This site on the DUF4325 domain-containing protein from Methanosphaera poses a problem of mixed chemistry. Methionine, leucine, phenylalanine and proline side chains lie close to charged and hydroxyl-bearing ones, so a binder has to cover greasy surface without leaving polar groups stranded away from water.

Target sequence: MKKIILNEIYSSHLEMSFTAEDLFTNQINNNDFSEIIIDFTGITFMSLSFTQEYVYQKTHTSKKITEIKMHEDIKPMLELVEKREK

Starting design, a helical minibinder of 68 residues: SRERRRERKRRLIALMKRKIKRYLGDENPDETLRRFMNVDEDEDFTDEEMAEIFRLFMRWLARRKRQQ

The predicted pose of the binder on its target:
């Protein structure tokens, strides 16, 4: 199991689709761990661009993704994008 | 229809750019909007989704204005 604390690697504001690509390419899919915990501590904003790429990557990875400590202010964007994917 | 939804999306994007220019005094609203959404994606949003996107956009715009 590997834990990734987003604000230690990236910004408190996740704005670019490239940031989501980097997360999955260089932090999540670059290792042999089967389960990844993504810690959203300190993340106060997620753009539509980032969130669309994030959800796309999350649904296409072979890893088990567990999301923790998500601020209430960022949940509506994630819910919007996740509802579209269903 | 899909064509009507694409036209509504184009109108929404144009409105967002006008808001960015007006609220932030931004000379490059195209570039600024890309920090919120990828306008080049060919995605069909429903009316309900477009309303929620606009609501979230206005909250984001208010935050950026405060940071000026």
């Amino acid at each position: 199991m590997k834990k990734i604390i987003l604000n230690e690697i990236y910004s408190s504001h996740l704005e670019m689709s490239f940031t989501a690509e980097d997360l999955f390419t260089n932090q999540i899919n670059n290792n042999d761990f089967s389960e990844i915990i993504i810690d959203f501590t300190g993340i106060t904003f997620m753009s539509l661009s980032f969130t669309q790429e994030y959800v796309y990557q999350k649904t296409h990875t072979s890893k088990k993704i567990t999301e923790i400590k998500m601020h209430e202010d960022i949940k509506p964007m994630l819910e919007l994008v996740e509802k579209r994917e269903k | 229809s899909r064509e009507r939804r694409r036209e509504r999306k184009r109108r929404l994007i144009a409105l967002m750019k006008r808001k960015i220019k007006r609220y932030l005094g931004d000379e490059n609203p195209d570039e600024t909007l890309r920090r919120f959404m990828n306008v080049d994606e060919d995605e069909d949003f429903t009316d309900e989704e477009m309303a929620e996107i606009f609501r979230l956009f206005m909250r984001w715009l208010a935050r950026r204005k405060r940071q000026q």

All structures and outcomes here come from computational prediction and assessment of the interface, not from measurement. Each candidate makes one or more swaps in the binder and is compared with the reference, meaning the best design so far.

## Candidate 1: Arg64Lys

Arg64Lys, in the binder's third helix, leaves predicted affinity essentially unchanged. The arginine only grazes target Glu15, whereas the lysine forms a salt bridge with it. An exposed ion pair competes with water, which may be why the new contact earns so little. The starting design remains the reference.

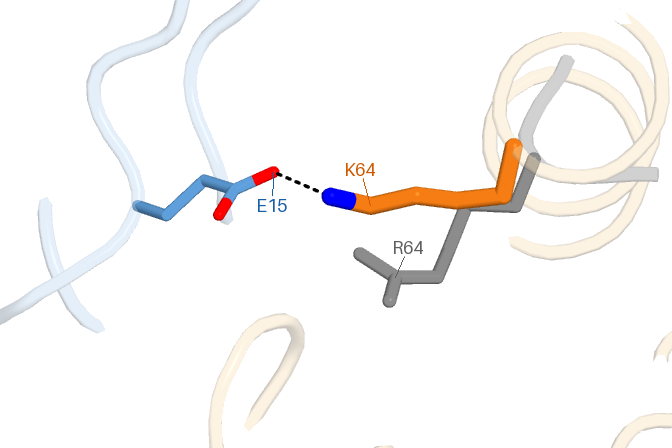
Arg64Lys beside target Glu15, with the old side chain in gray, the new one in orange and target residues in blue. Each close-up shows one of several predicted models, with close polar atoms joined by dashes; the text counts only contacts that most of the models share.

## Candidate 2: Phe36Leu

With Phe36Leu in the second helix, predicted binding is weaker. The phenylalanine rests against target Phe45 and Met77, while its backbone hydrogen-bonds to the backbone of target Leu48. The variant cannot be placed reliably, so its contacts are unknown. Leucine is still hydrophobic, but probably fills this space less well than the broad ring. Phe36 stays.

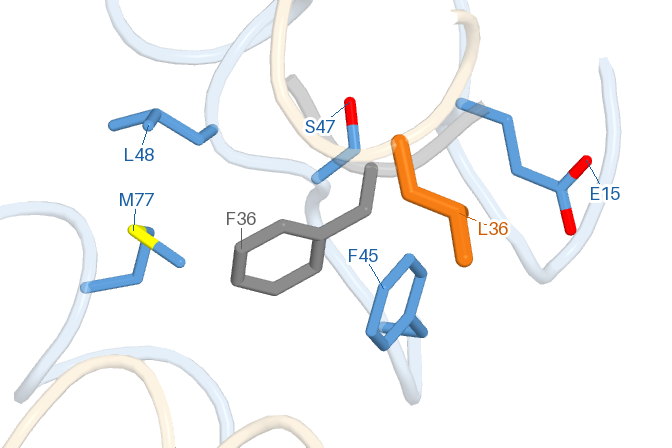
Phe36Leu among target Phe45, Leu48 and Met77.

## Candidate 3: Phe36His/Glu52Tyr

Phe36His/Glu52Tyr is predicted to weaken binding greatly, and neither swap is kept. No dependable binding geometry emerges. Histidine puts a smaller, polar ring where phenylalanine met target Phe45 and Met77, and tyrosine adds bulk where the third helix lies against target Leu80. The histidine is a reasonable suspect, but this pair cannot separate the two effects.

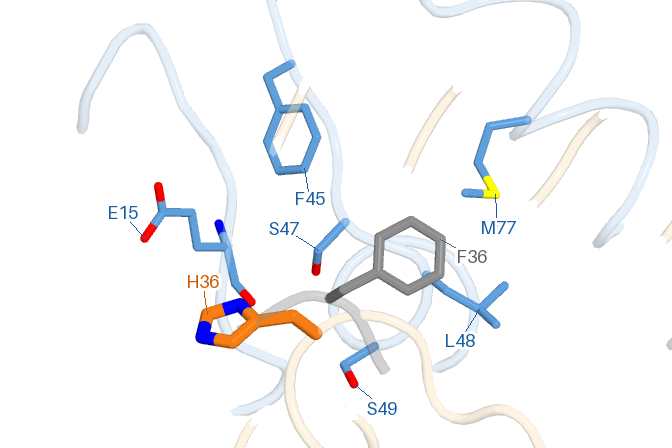
Phe36His with target Phe45, Leu48 and Met77 nearby.

## Candidate 4: Glu43Lys/Glu52Asp

Predicted affinity decreases with Glu43Lys/Glu52Asp. Binder Glu43, in the loop between the second and third helices, hydrogen-bonds to target Gln52 and forms a salt bridge with target Arg84. Lysine would bring like charges together, while aspartate shortens the side chain touching target Leu80. The variant's placement is uncertain and either swap could contribute, so both are dropped.

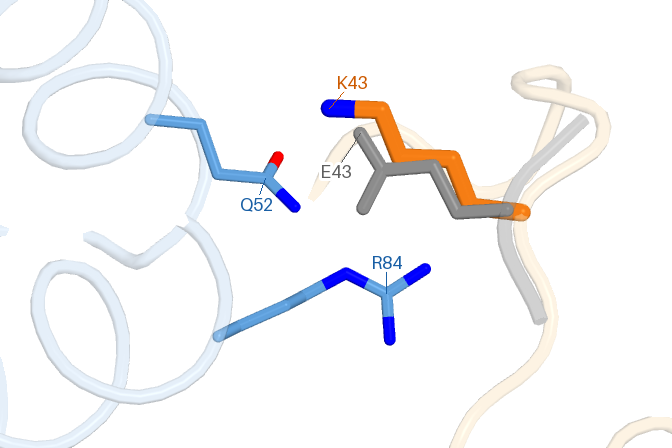
Glu43Lys near target Gln52 and Arg84.

## Candidate 5: Met37Gln

The loop swap Met37Gln is predicted to weaken binding. Methionine lies against target Leu48, and with glutamine the model finds no convincing arrangement. The two side chains have similar reach, which suggests that a polar amide is a poor substitute for the greasy thioether beside a leucine. The reference keeps Met37.

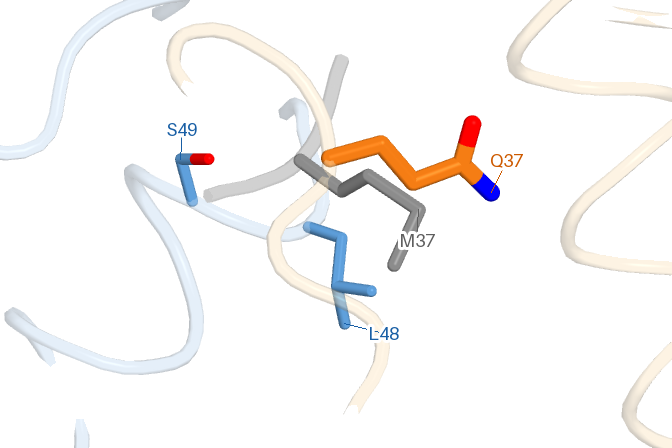
Met37Gln next to target Leu48 and Ser49.

## Candidate 6: Ile53Leu

Predicted binding is about the same with Ile53Leu in the third helix. Both isomers nestle against target Leu48 and Leu80. Moving the branch point preserves size and hydrophobicity, and this spot apparently accepts either shape. With no gain, the swap is not adopted.

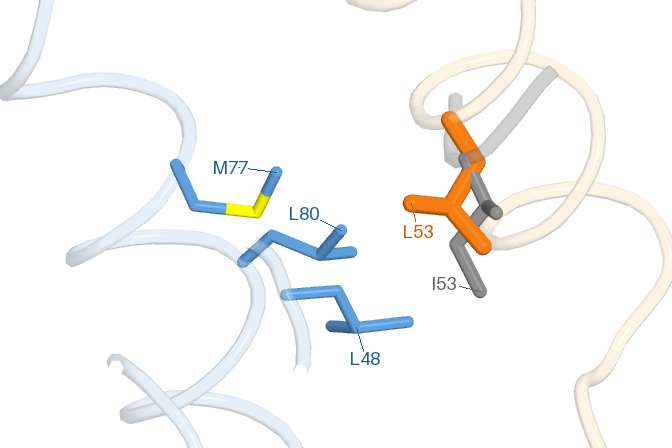
Ile53Leu with target Leu48, Met77 and Leu80.

## Candidate 7: Glu52Asp

Glu52Asp alone makes no appreciable difference to predicted affinity. The shorter acid still touches target Leu80. Elsewhere, binder Glu48 gains a salt bridge with target Lys83 and binder Arg63 a hydrogen bond to the backbone of target Thr44, without net benefit. The reference is unchanged, but the result points to Glu43Lys as the likely liability in candidate 4.

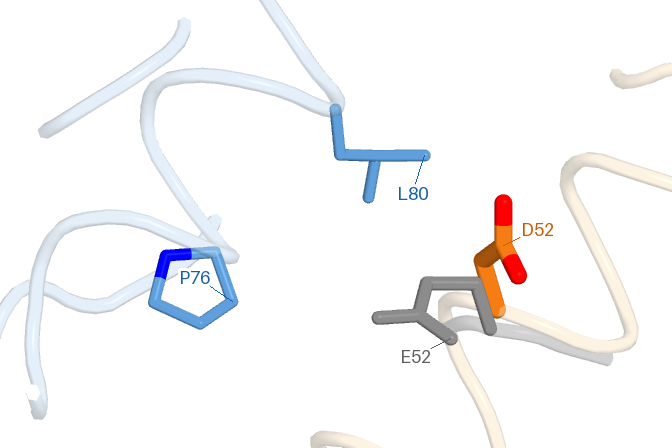
Glu52Asp near target Pro76 and Leu80.

## Candidate 8: Leu56Lys

Predicted affinity decreases sharply with Leu56Lys, in the third helix. Leucine covers target Pro76 and Met77, and the lysine variant has no trustworthy docked position. Neither target side chain can compensate a charge, so the likely cost is stripping water from an ammonium group while giving up a good hydrophobic fit. Leu56 is retained.

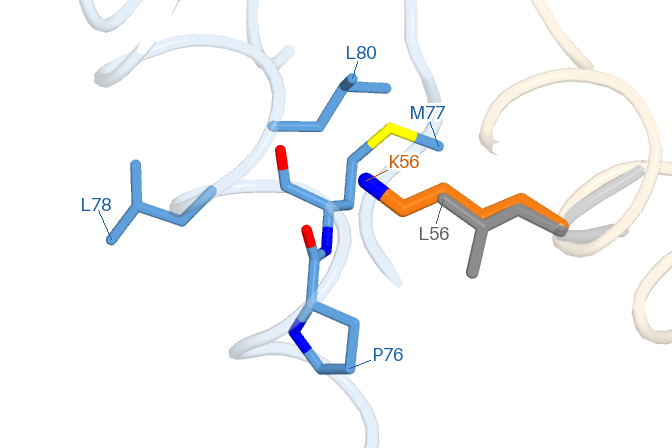
Leu56Lys, laid onto the earlier design's pose, with target Pro76, Met77 and Leu80.

## Candidate 9: Glu49Asn

Glu49Asn, early in the third helix, gives weaker predicted binding. The glutamate lies along target Leu80 and Arg84 and forms a salt bridge with the arginine. The variant's binding mode is unresolved, but asparagine is both shorter and neutral, so it plausibly sacrifices surface contact as well as charge pairing. The swap is discarded.

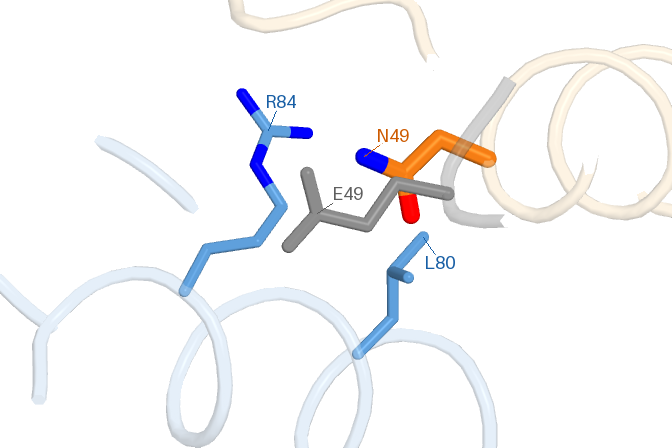
Glu49Asn beside target Leu80 and Arg84.

## Candidate 10: Arg34Ile/Arg55Asn

Predicted affinity increases with Arg34Ile/Arg55Asn. Neither arginine has a consistent target contact. Ile34, in the second helix, now brushes target Met16, while Asn55, in the third, still has no steady partner. Binder Glu43 loses its hydrogen bond to target Gln52.

The small hydrophobic contact may help, as may removing positive charge from an arginine-rich binder, but neither swap can be credited alone. Both enter the new reference.

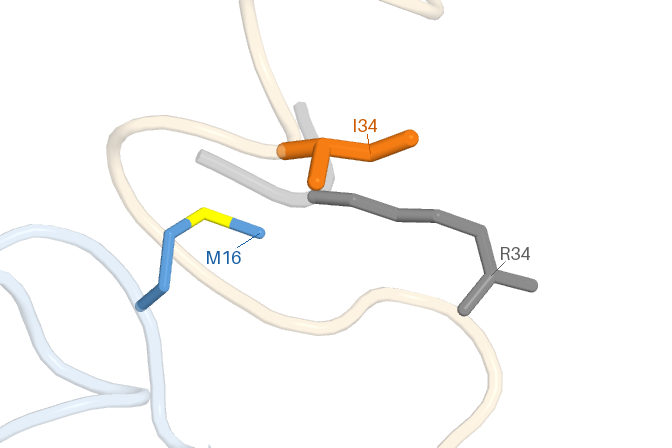
Arg34Ile next to target Met16.

## Candidate 11: Arg35Gln/Arg59Ala

Predicted binding is much weaker with Arg35Gln/Arg59Ala. In the reference, Arg35 in the second helix lies against target Glu15 and forms a salt bridge with it, while Arg59 in the third pairs with target Asp73. The variant yields no reliable complex. Losing charge partners for these acids is a likely cause, though each swap's share is unknown. Both arginines stay.

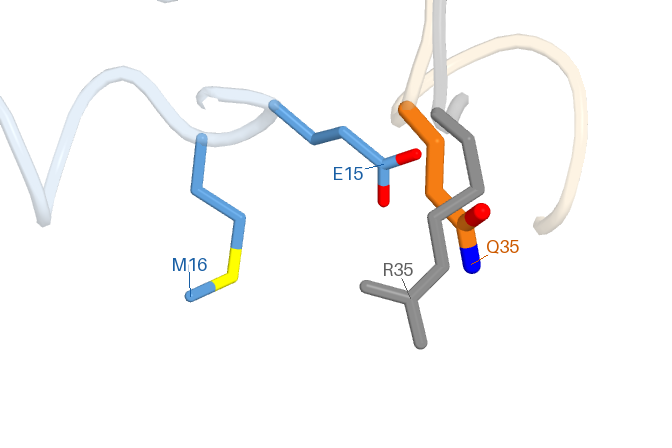
Arg35Gln near target Glu15 and Met16.

## Candidate 12: Asn38Glu

Asn38Glu, in the loop after the second helix, is predicted to strengthen binding. The backbone hydrogen bond to target Ser49 survives, and the glutamate now also rests against that serine. Its extra methylene may let it lie along the surface while keeping its polar tip hydrated. Although binder Glu49 loses contact with target Leu80, this becomes the reference.

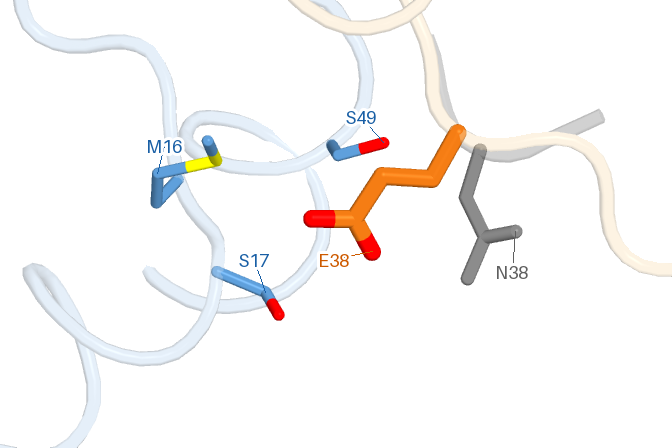
Asn38Glu with target Met16, Ser17 and Ser49.

## Candidate 13: Met37Thr

With Met37Thr in the loop, predicted affinity decreases steeply. Threonine still touches target Leu48, but binder Asp44 loses a backbone hydrogen bond to target Arg84. A short, branched, partly polar residue probably covers the leucine less well and may shift the loop. Together with the glutamine result, this suggests a need for both length and hydrophobicity, and methionine stays.

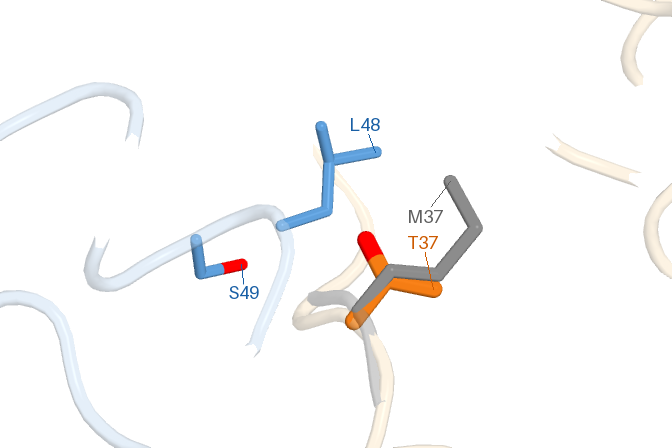
Met37Thr beside target Leu48 and Ser49.

## Candidate 14: Glu38Asp

Shortening the loop acid by Glu38Asp is predicted to weaken binding. Aspartate keeps the backbone hydrogen bond to target Ser49 but no longer rests against it. Binder Glu49 regains target Leu80, while binder Asp44 loses its backbone bond to target Arg84. Since the charge is the same, glutamate's advantage seems to depend on reach. Glu38 is retained.

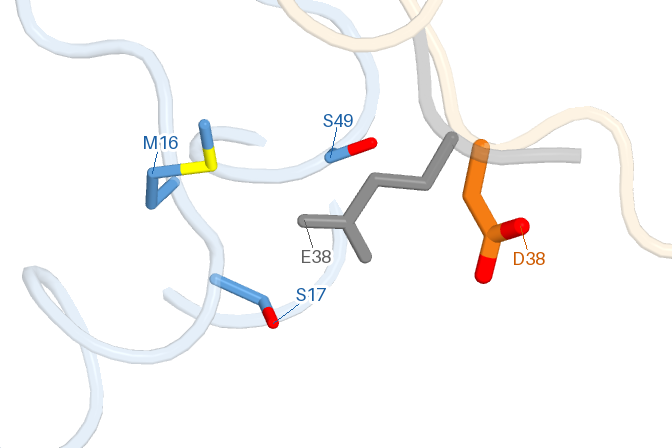
Glu38Asp near target Met16, Ser17 and Ser49.

## Candidate 15: Phe45Glu

Phe45Glu, in the binder's loop, makes predicted binding far weaker. The ring lies against target Arg84, whereas the glutamate hardly reaches it, and the backbone bond from binder Asp44 to that arginine disappears. An acid near an arginine sounds attractive, but no salt bridge forms. The aromatic face probably offers a broader contact and may also brace the loop, so it stays.

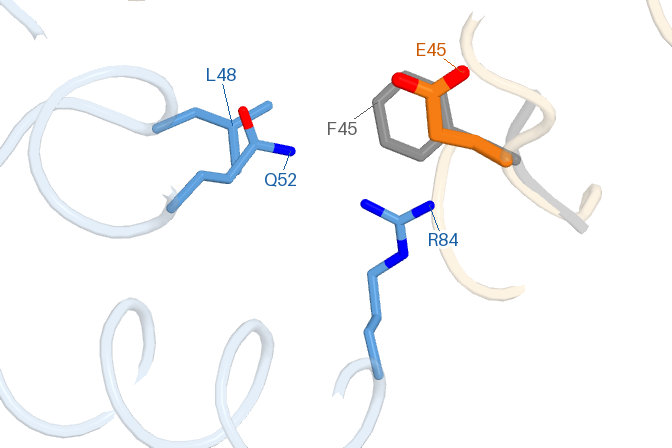
Phe45Glu with target Leu48, Gln52 and Arg84.

## Candidate 16: Arg11Gln/Glu38Asp

Arg11Gln/Glu38Asp brings a large decrease in predicted affinity. Asp38 again keeps only its backbone bond to target Ser49, and binder Asp44 again loses its bond to target Arg84, although binder Glu49 and Ile53 gain contact with target Leu80.

The drop exceeds that of Glu38Asp alone, suggesting an added cost from Arg11Gln. The contacts do not explain it, since neither residue at this first-helix position engages the target steadily. Both swaps are dropped.

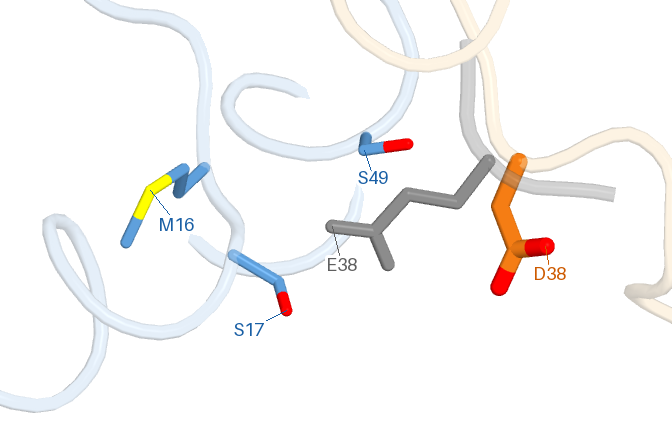
Glu38Asp, one swap of this pair, with target Met16, Ser17 and Ser49.

## Candidate 17: Glu38Val

Predicted binding is far weaker with Glu38Val. Valine keeps both the backbone hydrogen bond and the close contact with target Ser49, so the contacts alone do not account for the loss. Its branched, nonpolar side chain may suit the loop's conformation or the polar surroundings poorly. Glutamate, the longest residue tried here, remains in the reference.

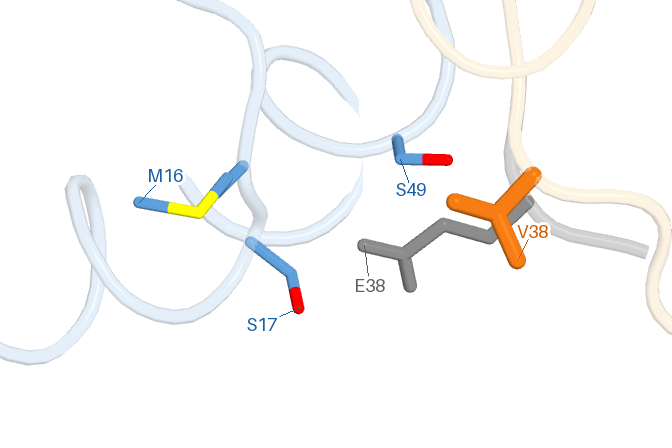
Glu38Val near target Met16, Ser17 and Ser49.

## Candidate 18: Lys9Leu

Lys9Leu, in the first helix, is predicted to strengthen binding. Neither residue makes a lasting target contact, yet binder Glu48 gains a salt bridge with target Lys83, and binder Glu49 returns to target Leu80. The effect is presumably indirect, perhaps through a steadier helical fold or less charge repulsion. This candidate becomes the reference.

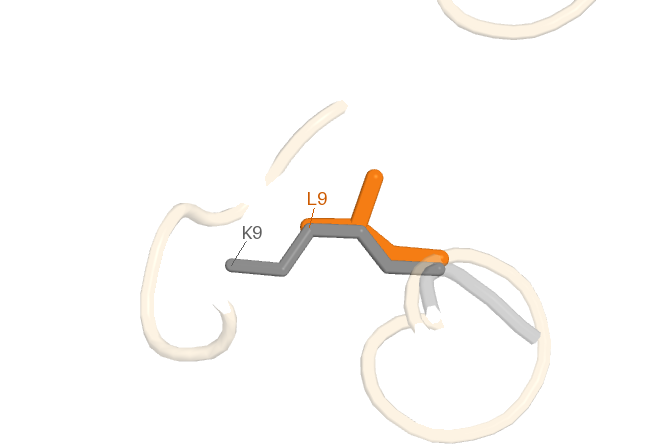
Lys9Leu, with no target residue close enough to be drawn.

## Candidate 19: Glu43His

Predicted affinity decreases with the loop swap Glu43His. Glutamate lies against target Arg84 and forms a salt bridge with it, while histidine merely skims target Gln52. Binder Glu38 gains a hydrogen bond to the backbone of target Ser17, but binder Glu48 loses its bridge to target Lys83. As with the earlier lysine, removing the acid beside Arg84 is the likely cost, and Glu43 stays.

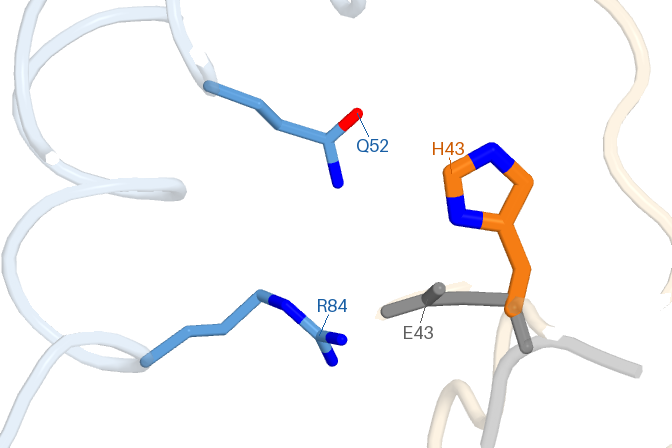
Glu43His near target Gln52 and Arg84.

## The resulting design

The best design overall is candidate 18, which carries Lys9Leu/Arg34Ile/Asn38Glu/Arg55Asn. Its predicted binding is much stronger than that of the starting design, and its interface is modelled with confidence.

Final sequence: SRERRRERLRRLIALMKRKIKRYLGDENPDETLIRFMEVDEDEDFTDEEMAEIFNLFMRWLARRKRQQ

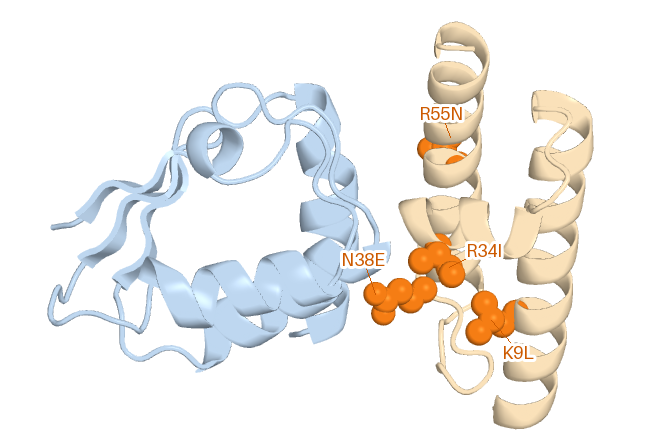
The final complex, with the target in pale blue, the binder in pale orange and the side chains that differ from the start as orange spheres.

## What this target wants

The predictions favor a hydrophobic center over target Phe45, Leu48, Pro76 and Met77. On the binder, that means a large nonpolar ring at 36, a long hydrophobic side chain at 37, leucine at 56 and either isoleucine or leucine at 53. Binder Trp60 also covers target Phe45, though it is never varied, and Ile34 extends the contact to target Met16.

Around that center, the models favor matched charges. Target Arg84 is met by binder Glu43 and Glu49 and by the ring of binder Phe45, while target Lys83 pairs with binder Glu48. Binder Arg35 pairs with target Glu15, and is best kept together with Arg59, since they are tested only as a pair. At binder position 38, the preferred residue is glutamate, which lies against target Ser49 and, in the final model, hydrogen-bonds to target Ser17. Binder positions 52 and 64 tolerate conservative swaps.

The predictions argue against polar or charged side chains in the hydrophobic center, short residues at binder positions 37 and 38, and replacing the acids or the ring around target Arg84. They also caution against judging a swap by contacts alone: a new salt bridge can leave predicted affinity unchanged, while a swap away from the interface can increase it.